# Minibinder design against a putative YhgA-like transposase

The target was the transposase (putative) YhgA-like domain-containing protein from *Geotoga petraea*, possibly a single domain of it.

Target sequence: MTNNLHPPTNNRIIFFKIILNKIPILFYDGEKKWTPPIELKQKIKESENFKELIPNFKYHKIELNEIEEEKLLGLKNAMGTLLYLDKKIENKDILEVLEKSREIFEQFEETEKEKFRSHFYGFIKILSEKTDTDIEEEIKHYEEVQEMYESFAKKYIKEKEEAIRQGIQQGIQQGKLEAAKDLLKEKVDKKVISKAMGISIEQIKKIEEEMKEKKN

Starting minibinder (89 residues): MKISIYVYDGEADVRIEDPDGKRKRTLDDPLSLEELKEVKIRVMKARFLVSVFQSGFIDDEEIERAIEALQKALDIIDEKIKEVKEEES

None of these binders was made or tested, and all structures and binding effects are computed predictions.

## 1. V7W/K45Y

V7W/K45Y ranked far lower than the starting design. The binder's K45, in helix 1, had formed salt bridges with target D29 and D86, while V7, in strand 1, only grazed target I14. The variant could not be placed reliably on the target. Losing the positive charge beside two aspartates was a plausible cause, though the bulky tryptophan may also have interfered.

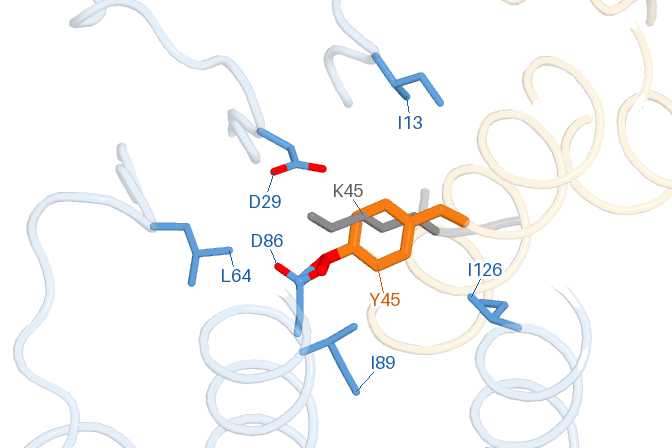
K45Y near target D29, D86 and I89, with the old side chain in gray, the new one in orange and target residues in blue. Throughout, dashed lines are the polar contacts of just the one model drawn; a bond that most other predictions lack is treated as absent in the text.

## 2. M44I/A46I/I63R

Predicted binding was greatly reduced by M44I/A46I/I63R, and no dependable binding mode emerged. Of these binder residues, only M44 had made steady contacts, lying against target K125, I126 and E129. A shorter, branched isoleucine may have fitted that surface less well than flexible methionine, or the other substitutions may have disturbed the binder's own fold.

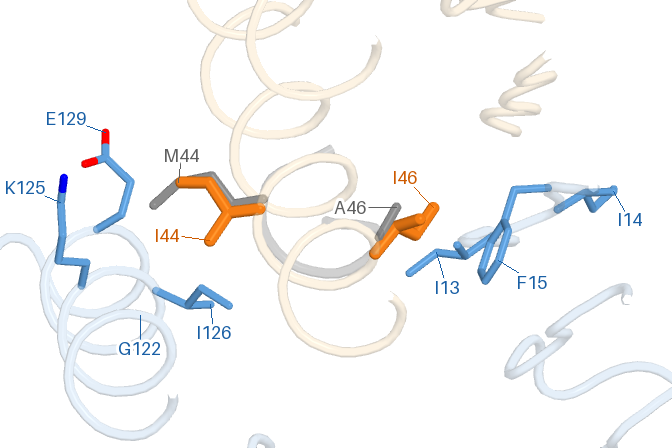
M44I and A46I laid onto the earlier design's pose, with target F15, K125, I126 and E129.

## 3. R42N/L49I/S51M

R42N/L49I/S51M had lower predicted affinity. On the binder, I49 kept the leucine's contacts with target L64 and D86 and added I25 and F27, while N42 brushed target L20. M51 gave up the serine's hydrogen bond to target H119. The binder shifted, and its K45 gained a salt bridge with target E90, so added contacts did not by themselves make a better design.

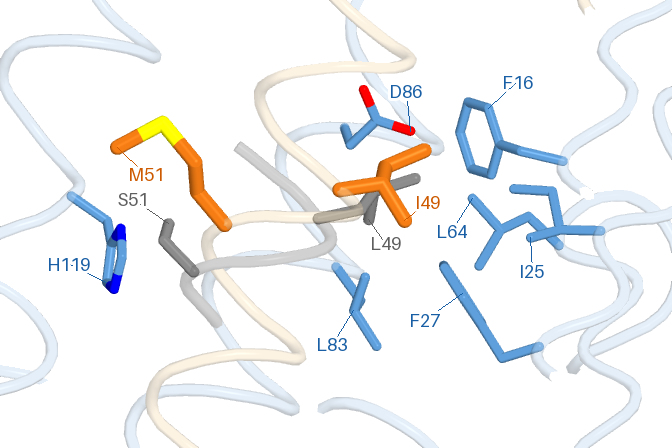
L49I and S51M with target I25, F27, L64, D86 and H119.

## 4. Y8R/L49F/E62R

Y8R/L49F/E62R was computed to be unfavorable. The binder adopted a different pose, with position 49 leaving target L64 and D86 for I18, L20 and L83. In helix 2, position 62 traded target I18 for D29 and a hydrogen bond to the R12 backbone, and binder R8 grazed target Y28. Phenylalanine may have been too large for the leucine's site, but the two arginines could also have driven the move.

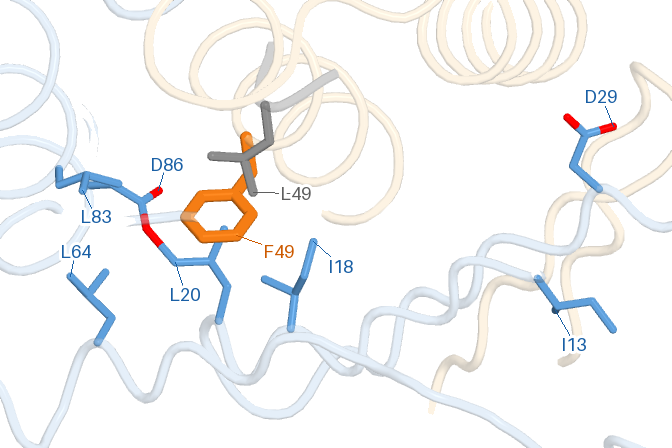
L49F with target I18, L20, L64, L83 and D86.

## 5. V7I/Y8M

With V7I/Y8M, predicted binding was essentially unchanged. The binder's V7 had made only a glancing contact with target I14, and Y8 had no steady partner. Neither replacement engaged the target in the shifted pose, which suggested that these strand 1 side chains contributed little at this stage.

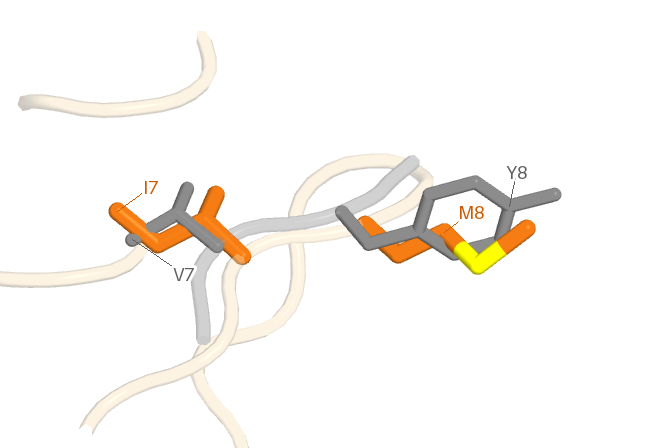
V7I and Y8M with the old binder laid onto the new pose and no target residue close enough to be drawn.

## 6. V50A/F53V/I58A

V50A/F53V/I58A ranked about level with the starting design. Binder positions 50 and 58 had no steady target contacts before or after, but F53V removed packing against target F27, M79 and L83. As the pose shifted, binder K45 lost its salt bridge to target D86 and picked up I126. The contacts did not explain why these losses cost so little.

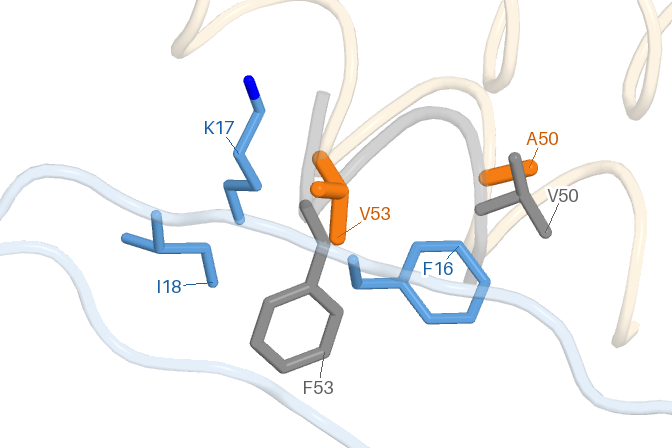
F53V and V50A with the old binder laid onto the new pose, near target F16, K17 and I18.

## 7. K45V/S55D/I58M

Predicted affinity was much lower for K45V/S55D/I58M, whose position on the target was uncertain. Valine could not replace the salt bridges from binder K45 to target D29 and D86. Binder S55 had only skimmed target K115, and I58 had no steady contact. This again pointed to the charge at 45, without isolating it.

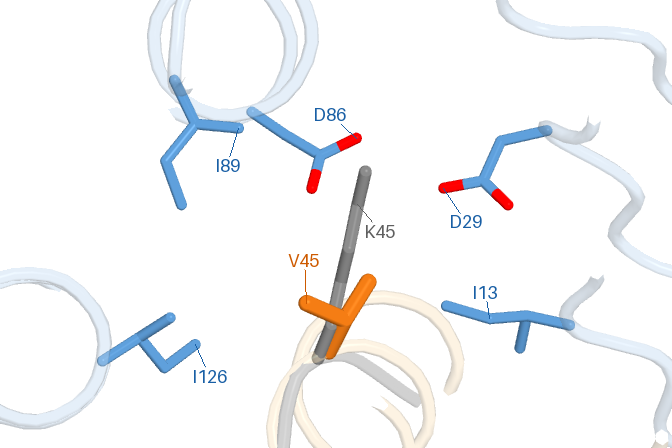
K45V laid onto the earlier design's pose, with target D29, D86, I89 and I126.

## 8. F48L/S51R/I63V

F48L/S51R/I63V ranked far lower. The binder's F48 had sat among target L82, D86, H119, F123 and I126, whereas L48, in a different pose, reached only I126. Binder R51 lost the serine's hydrogen bond to target H119, and position 63 stayed out of contact. Leucine probably filled this largely hydrophobic pocket less well than the aromatic ring.

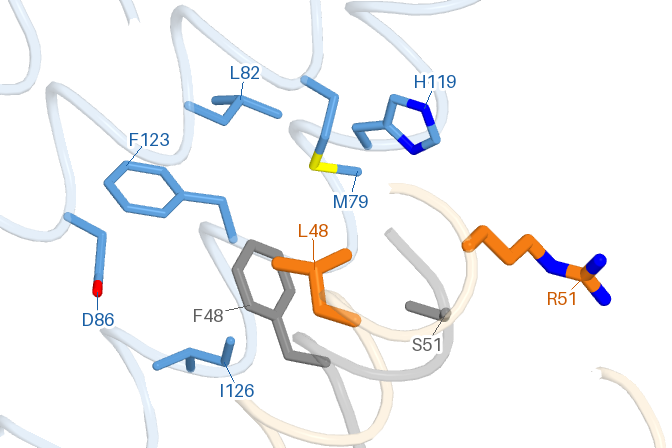
F48L and S51R with target L82, H119, F123 and I126.

## 9. R42M/E61G

R42M/E61G left predicted binding about the same. The pose shifted, but neither binder position, in helices 1 and 2 respectively, held a steady target contact before or after. These two charges appeared dispensable, and the starting design remained the current lead.

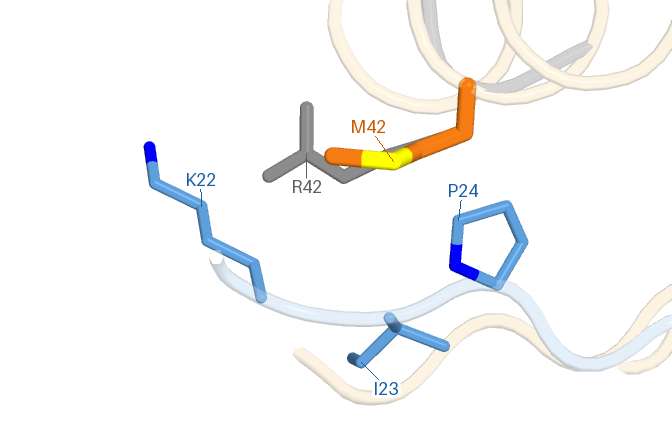
R42M with the old binder laid onto the new pose, near target K22, I23 and P24.

## 10. K45L/A46N/D60Q

K45L/A46N/D60Q was computed to be strongly unfavorable and gave no trustworthy complex. Binder A46 and the loop residue D60 had not engaged the target steadily, so the clearest loss was the pairing of K45 with target D29 and D86. Like tyrosine and valine, leucine offered these carboxylates no countercharge.

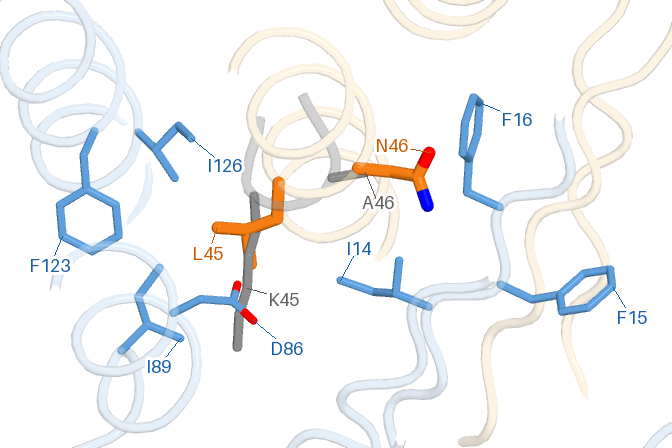
K45L and A46N with target F15, D86, I89 and I126.

## 11. R42Q/K45R/F53Y

R42Q/K45R/F53Y ranked higher and became the current lead. The binder's R45 kept both salt bridges, to target D29 and D86, and also lay against I89 and I126. Arginine's longer, flat-ended side chain plausibly added packing while preserving the charge.

Binder Q42 gained a contact with target I14, and Y53 rested on target I25 and F27, leaving M79 and L83. In the shifted pose, strand 1 also engaged, with binder V7 forming a backbone hydrogen bond to target K17 and binder Y6 contacting target K43. The gain could not be assigned to any one substitution.

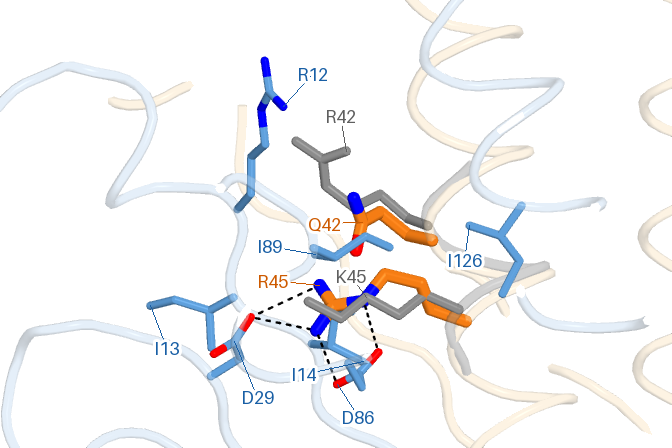
K45R and R42Q with target I14, D29, D86, I89 and I126.

## 12. Y8K/K37I

Y8K/K37I reduced predicted binding relative to the current lead. There, binder Y8 had rested on target I19, and K37 had lightly touched target D132. Neither replacement made a steady contact, and the binder took a different pose. Losing the ring's hydrophobic contact may have mattered now that strand 1 was engaged.

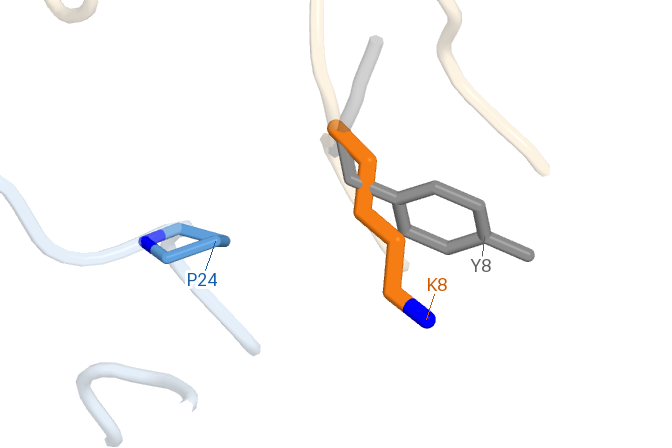
Y8K with the old binder laid onto the new pose, near target P24.

## 13. I5M/R45V

Predicted affinity was lower with I5M/R45V. Binder V45 retained only target I126, losing I89 and both salt bridges. Binder M5 lost the isoleucine's packing on target F16 and its backbone hydrogen bond to F15. The complex shifted but still formed, with binder Y53 reaching target M79. The missing charge at 45 was again a likely contributor.

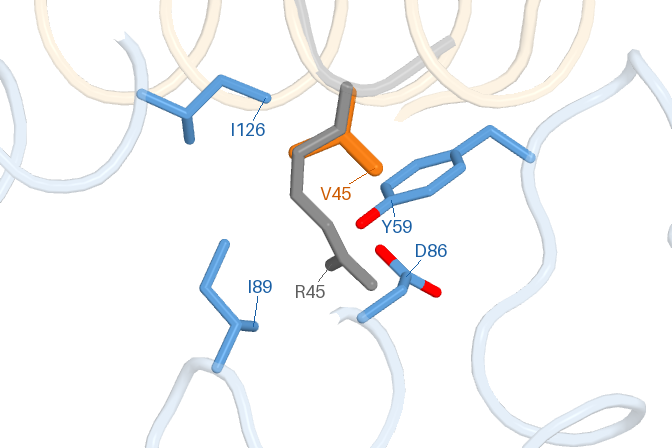
R45V with the old binder laid onto the new pose, near target D86, I89 and I126.

## 14. P19H/I41K/E62N

P19H/I41K/E62N ranked far below the current lead. Binder K41 still contacted target E129 and K130, the loop residue H19 gained a hydrogen bond to the target N10 backbone, and position 62 remained marginal. However, the pose shifted, and binder I5 and V7 lost their backbone hydrogen bonds to target F15 and K17. Lysine may have suited the spot beside target K130 less well than nonpolar isoleucine, although the cause was not isolated.

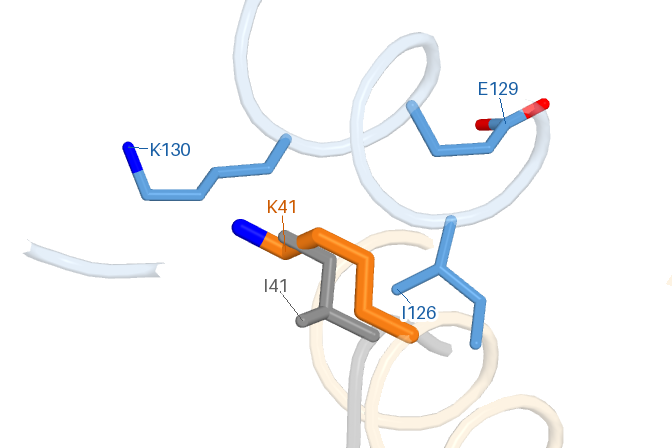
I41K with target I126, E129 and K130.

## 15. S4N/G56F

S4N/G56F improved predicted binding and was carried forward as the current lead. Binder G56, in helix 1, had made no steady contact, whereas F56 lay against target A78, M79, L82 and K115. Binder N4 lost the serine's faint contact with target F15, so covering this mostly hydrophobic patch was the likelier source of the gain.

Nearby, binder Y53 gained packing and a hydrogen bond with target H60, and binder F57 contacted target M79 as V52 left it. Binder S51 lost its hydrogen bond to target H119, suggesting that this bond was not essential.

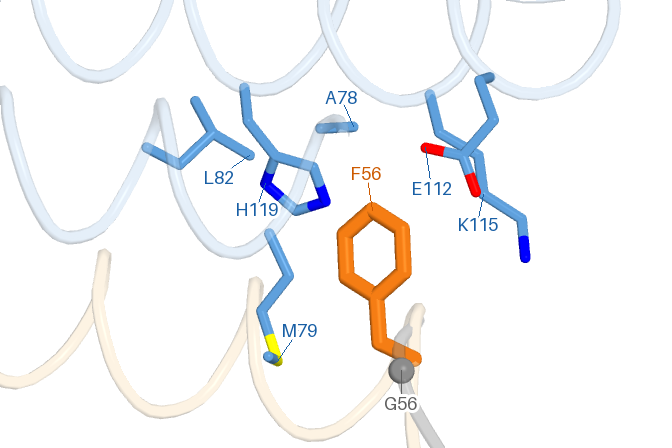
G56F with target A78, M79, L82 and K115.

## 16. M1Q/E38F/V52T

M1Q/E38F/V52T was computed to be strongly unfavorable. Binder V52 had contacted target L82 and H119, but T52 kept only L82, and in the shifted pose binder Y53 lost its hold on target H60. Neither Q1 nor F38 of the binder made a steady contact. Threonine resembles valine in shape, so its polar hydroxyl may have been poorly suited to this site, though the other substitutions could have contributed.

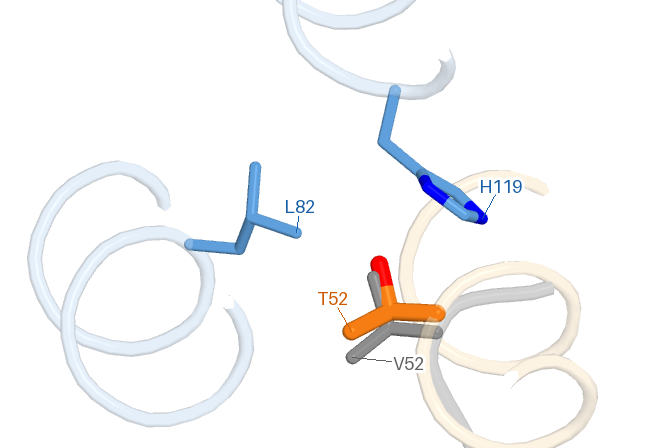
V52T with the old binder laid onto the new pose, near target L82 and H119.

## 17. I41N/R45M/F48V

Predicted binding was sharply reduced by I41N/R45M/F48V, and no reliable pose was found. All three binder positions had been interface contacts along helix 1, with I41 against target E129 and K130, R45 paired with D29 and D86, and F48 in the pocket around F123. The variant removed nonpolar surface, charge and aromatic bulk together, so their costs could not be separated.

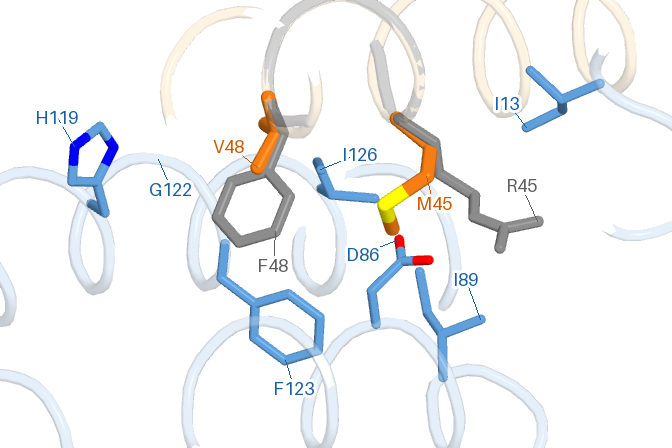
F48V and R45M laid onto the earlier design's pose, with target D86, I89, F123 and I126.

## 18. I3V/I5V

I3V/I5V made little difference to predicted affinity, and the current lead was kept. Both binder valines only brushed the target's R12 to F15 loop segment, and position 5 lost its backbone hydrogen bond to F15. With the shift in pose, binder R45 gained a hydrogen bond to the target D86 backbone, while Y53 lost its bond to target H60. These changes may have roughly canceled.

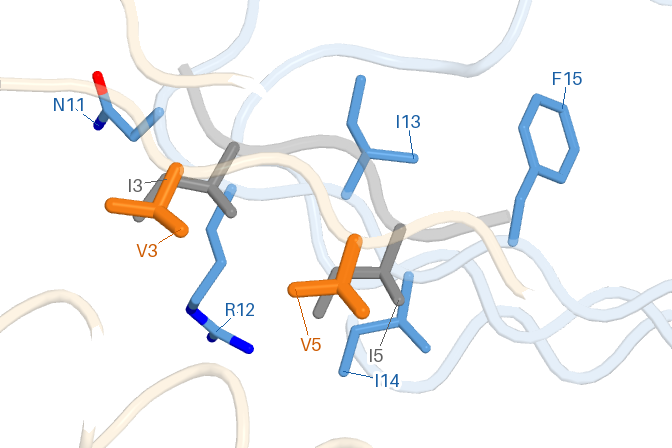
I5V and I3V with target R12, I13, I14 and F15.

## Resulting design

The best design was variant 15, which carried S4N/R42Q/K45R/F53Y/G56F. It ranked far higher than the starting design, and its interface was predicted with confidence.

Final sequence: MKINIYVYDGEADVRIEDPDGKRKRTLDDPLSLEELKEVKIQVMRARFLVSVYQSFFIDDEEIERAIEALQKALDIIDEKIKEVKEEES

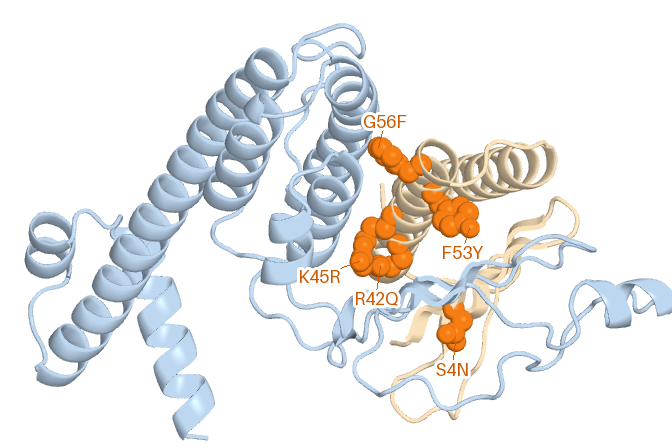
The whole final complex, with the target in pale blue, the binder in pale orange and side chains that differ from the start as orange spheres.

## What the predictions favored

The predictions favored an interface carried mainly by one face of binder helix 1. Position 45 called for a positive side chain to pair with target D29 and D86, with arginine also covering I89 and I126. Position 48 favored phenylalanine among target L82, H119, F123 and I126, and a second phenylalanine at 56 suited the patch at target A78, M79 and L82. Tyrosine at 53 could pack on target I25 and F27 and hydrogen-bond to H60, although valine had been tolerated there earlier.

Around these, the preferred binder kept nonpolar I41, M44, L49, V52 and F57. Binder K40 paired with target E129, S55 hydrogen-bonded to target K115 and H119, and the I5 backbone bonded to target F15.

The predictions argued against an uncharged residue at binder position 45, a smaller one at 48, a polar one at 41 or 52, and replacing M44 or L49. Every variant combined substitutions, so these preferences were inferred from groups of changes.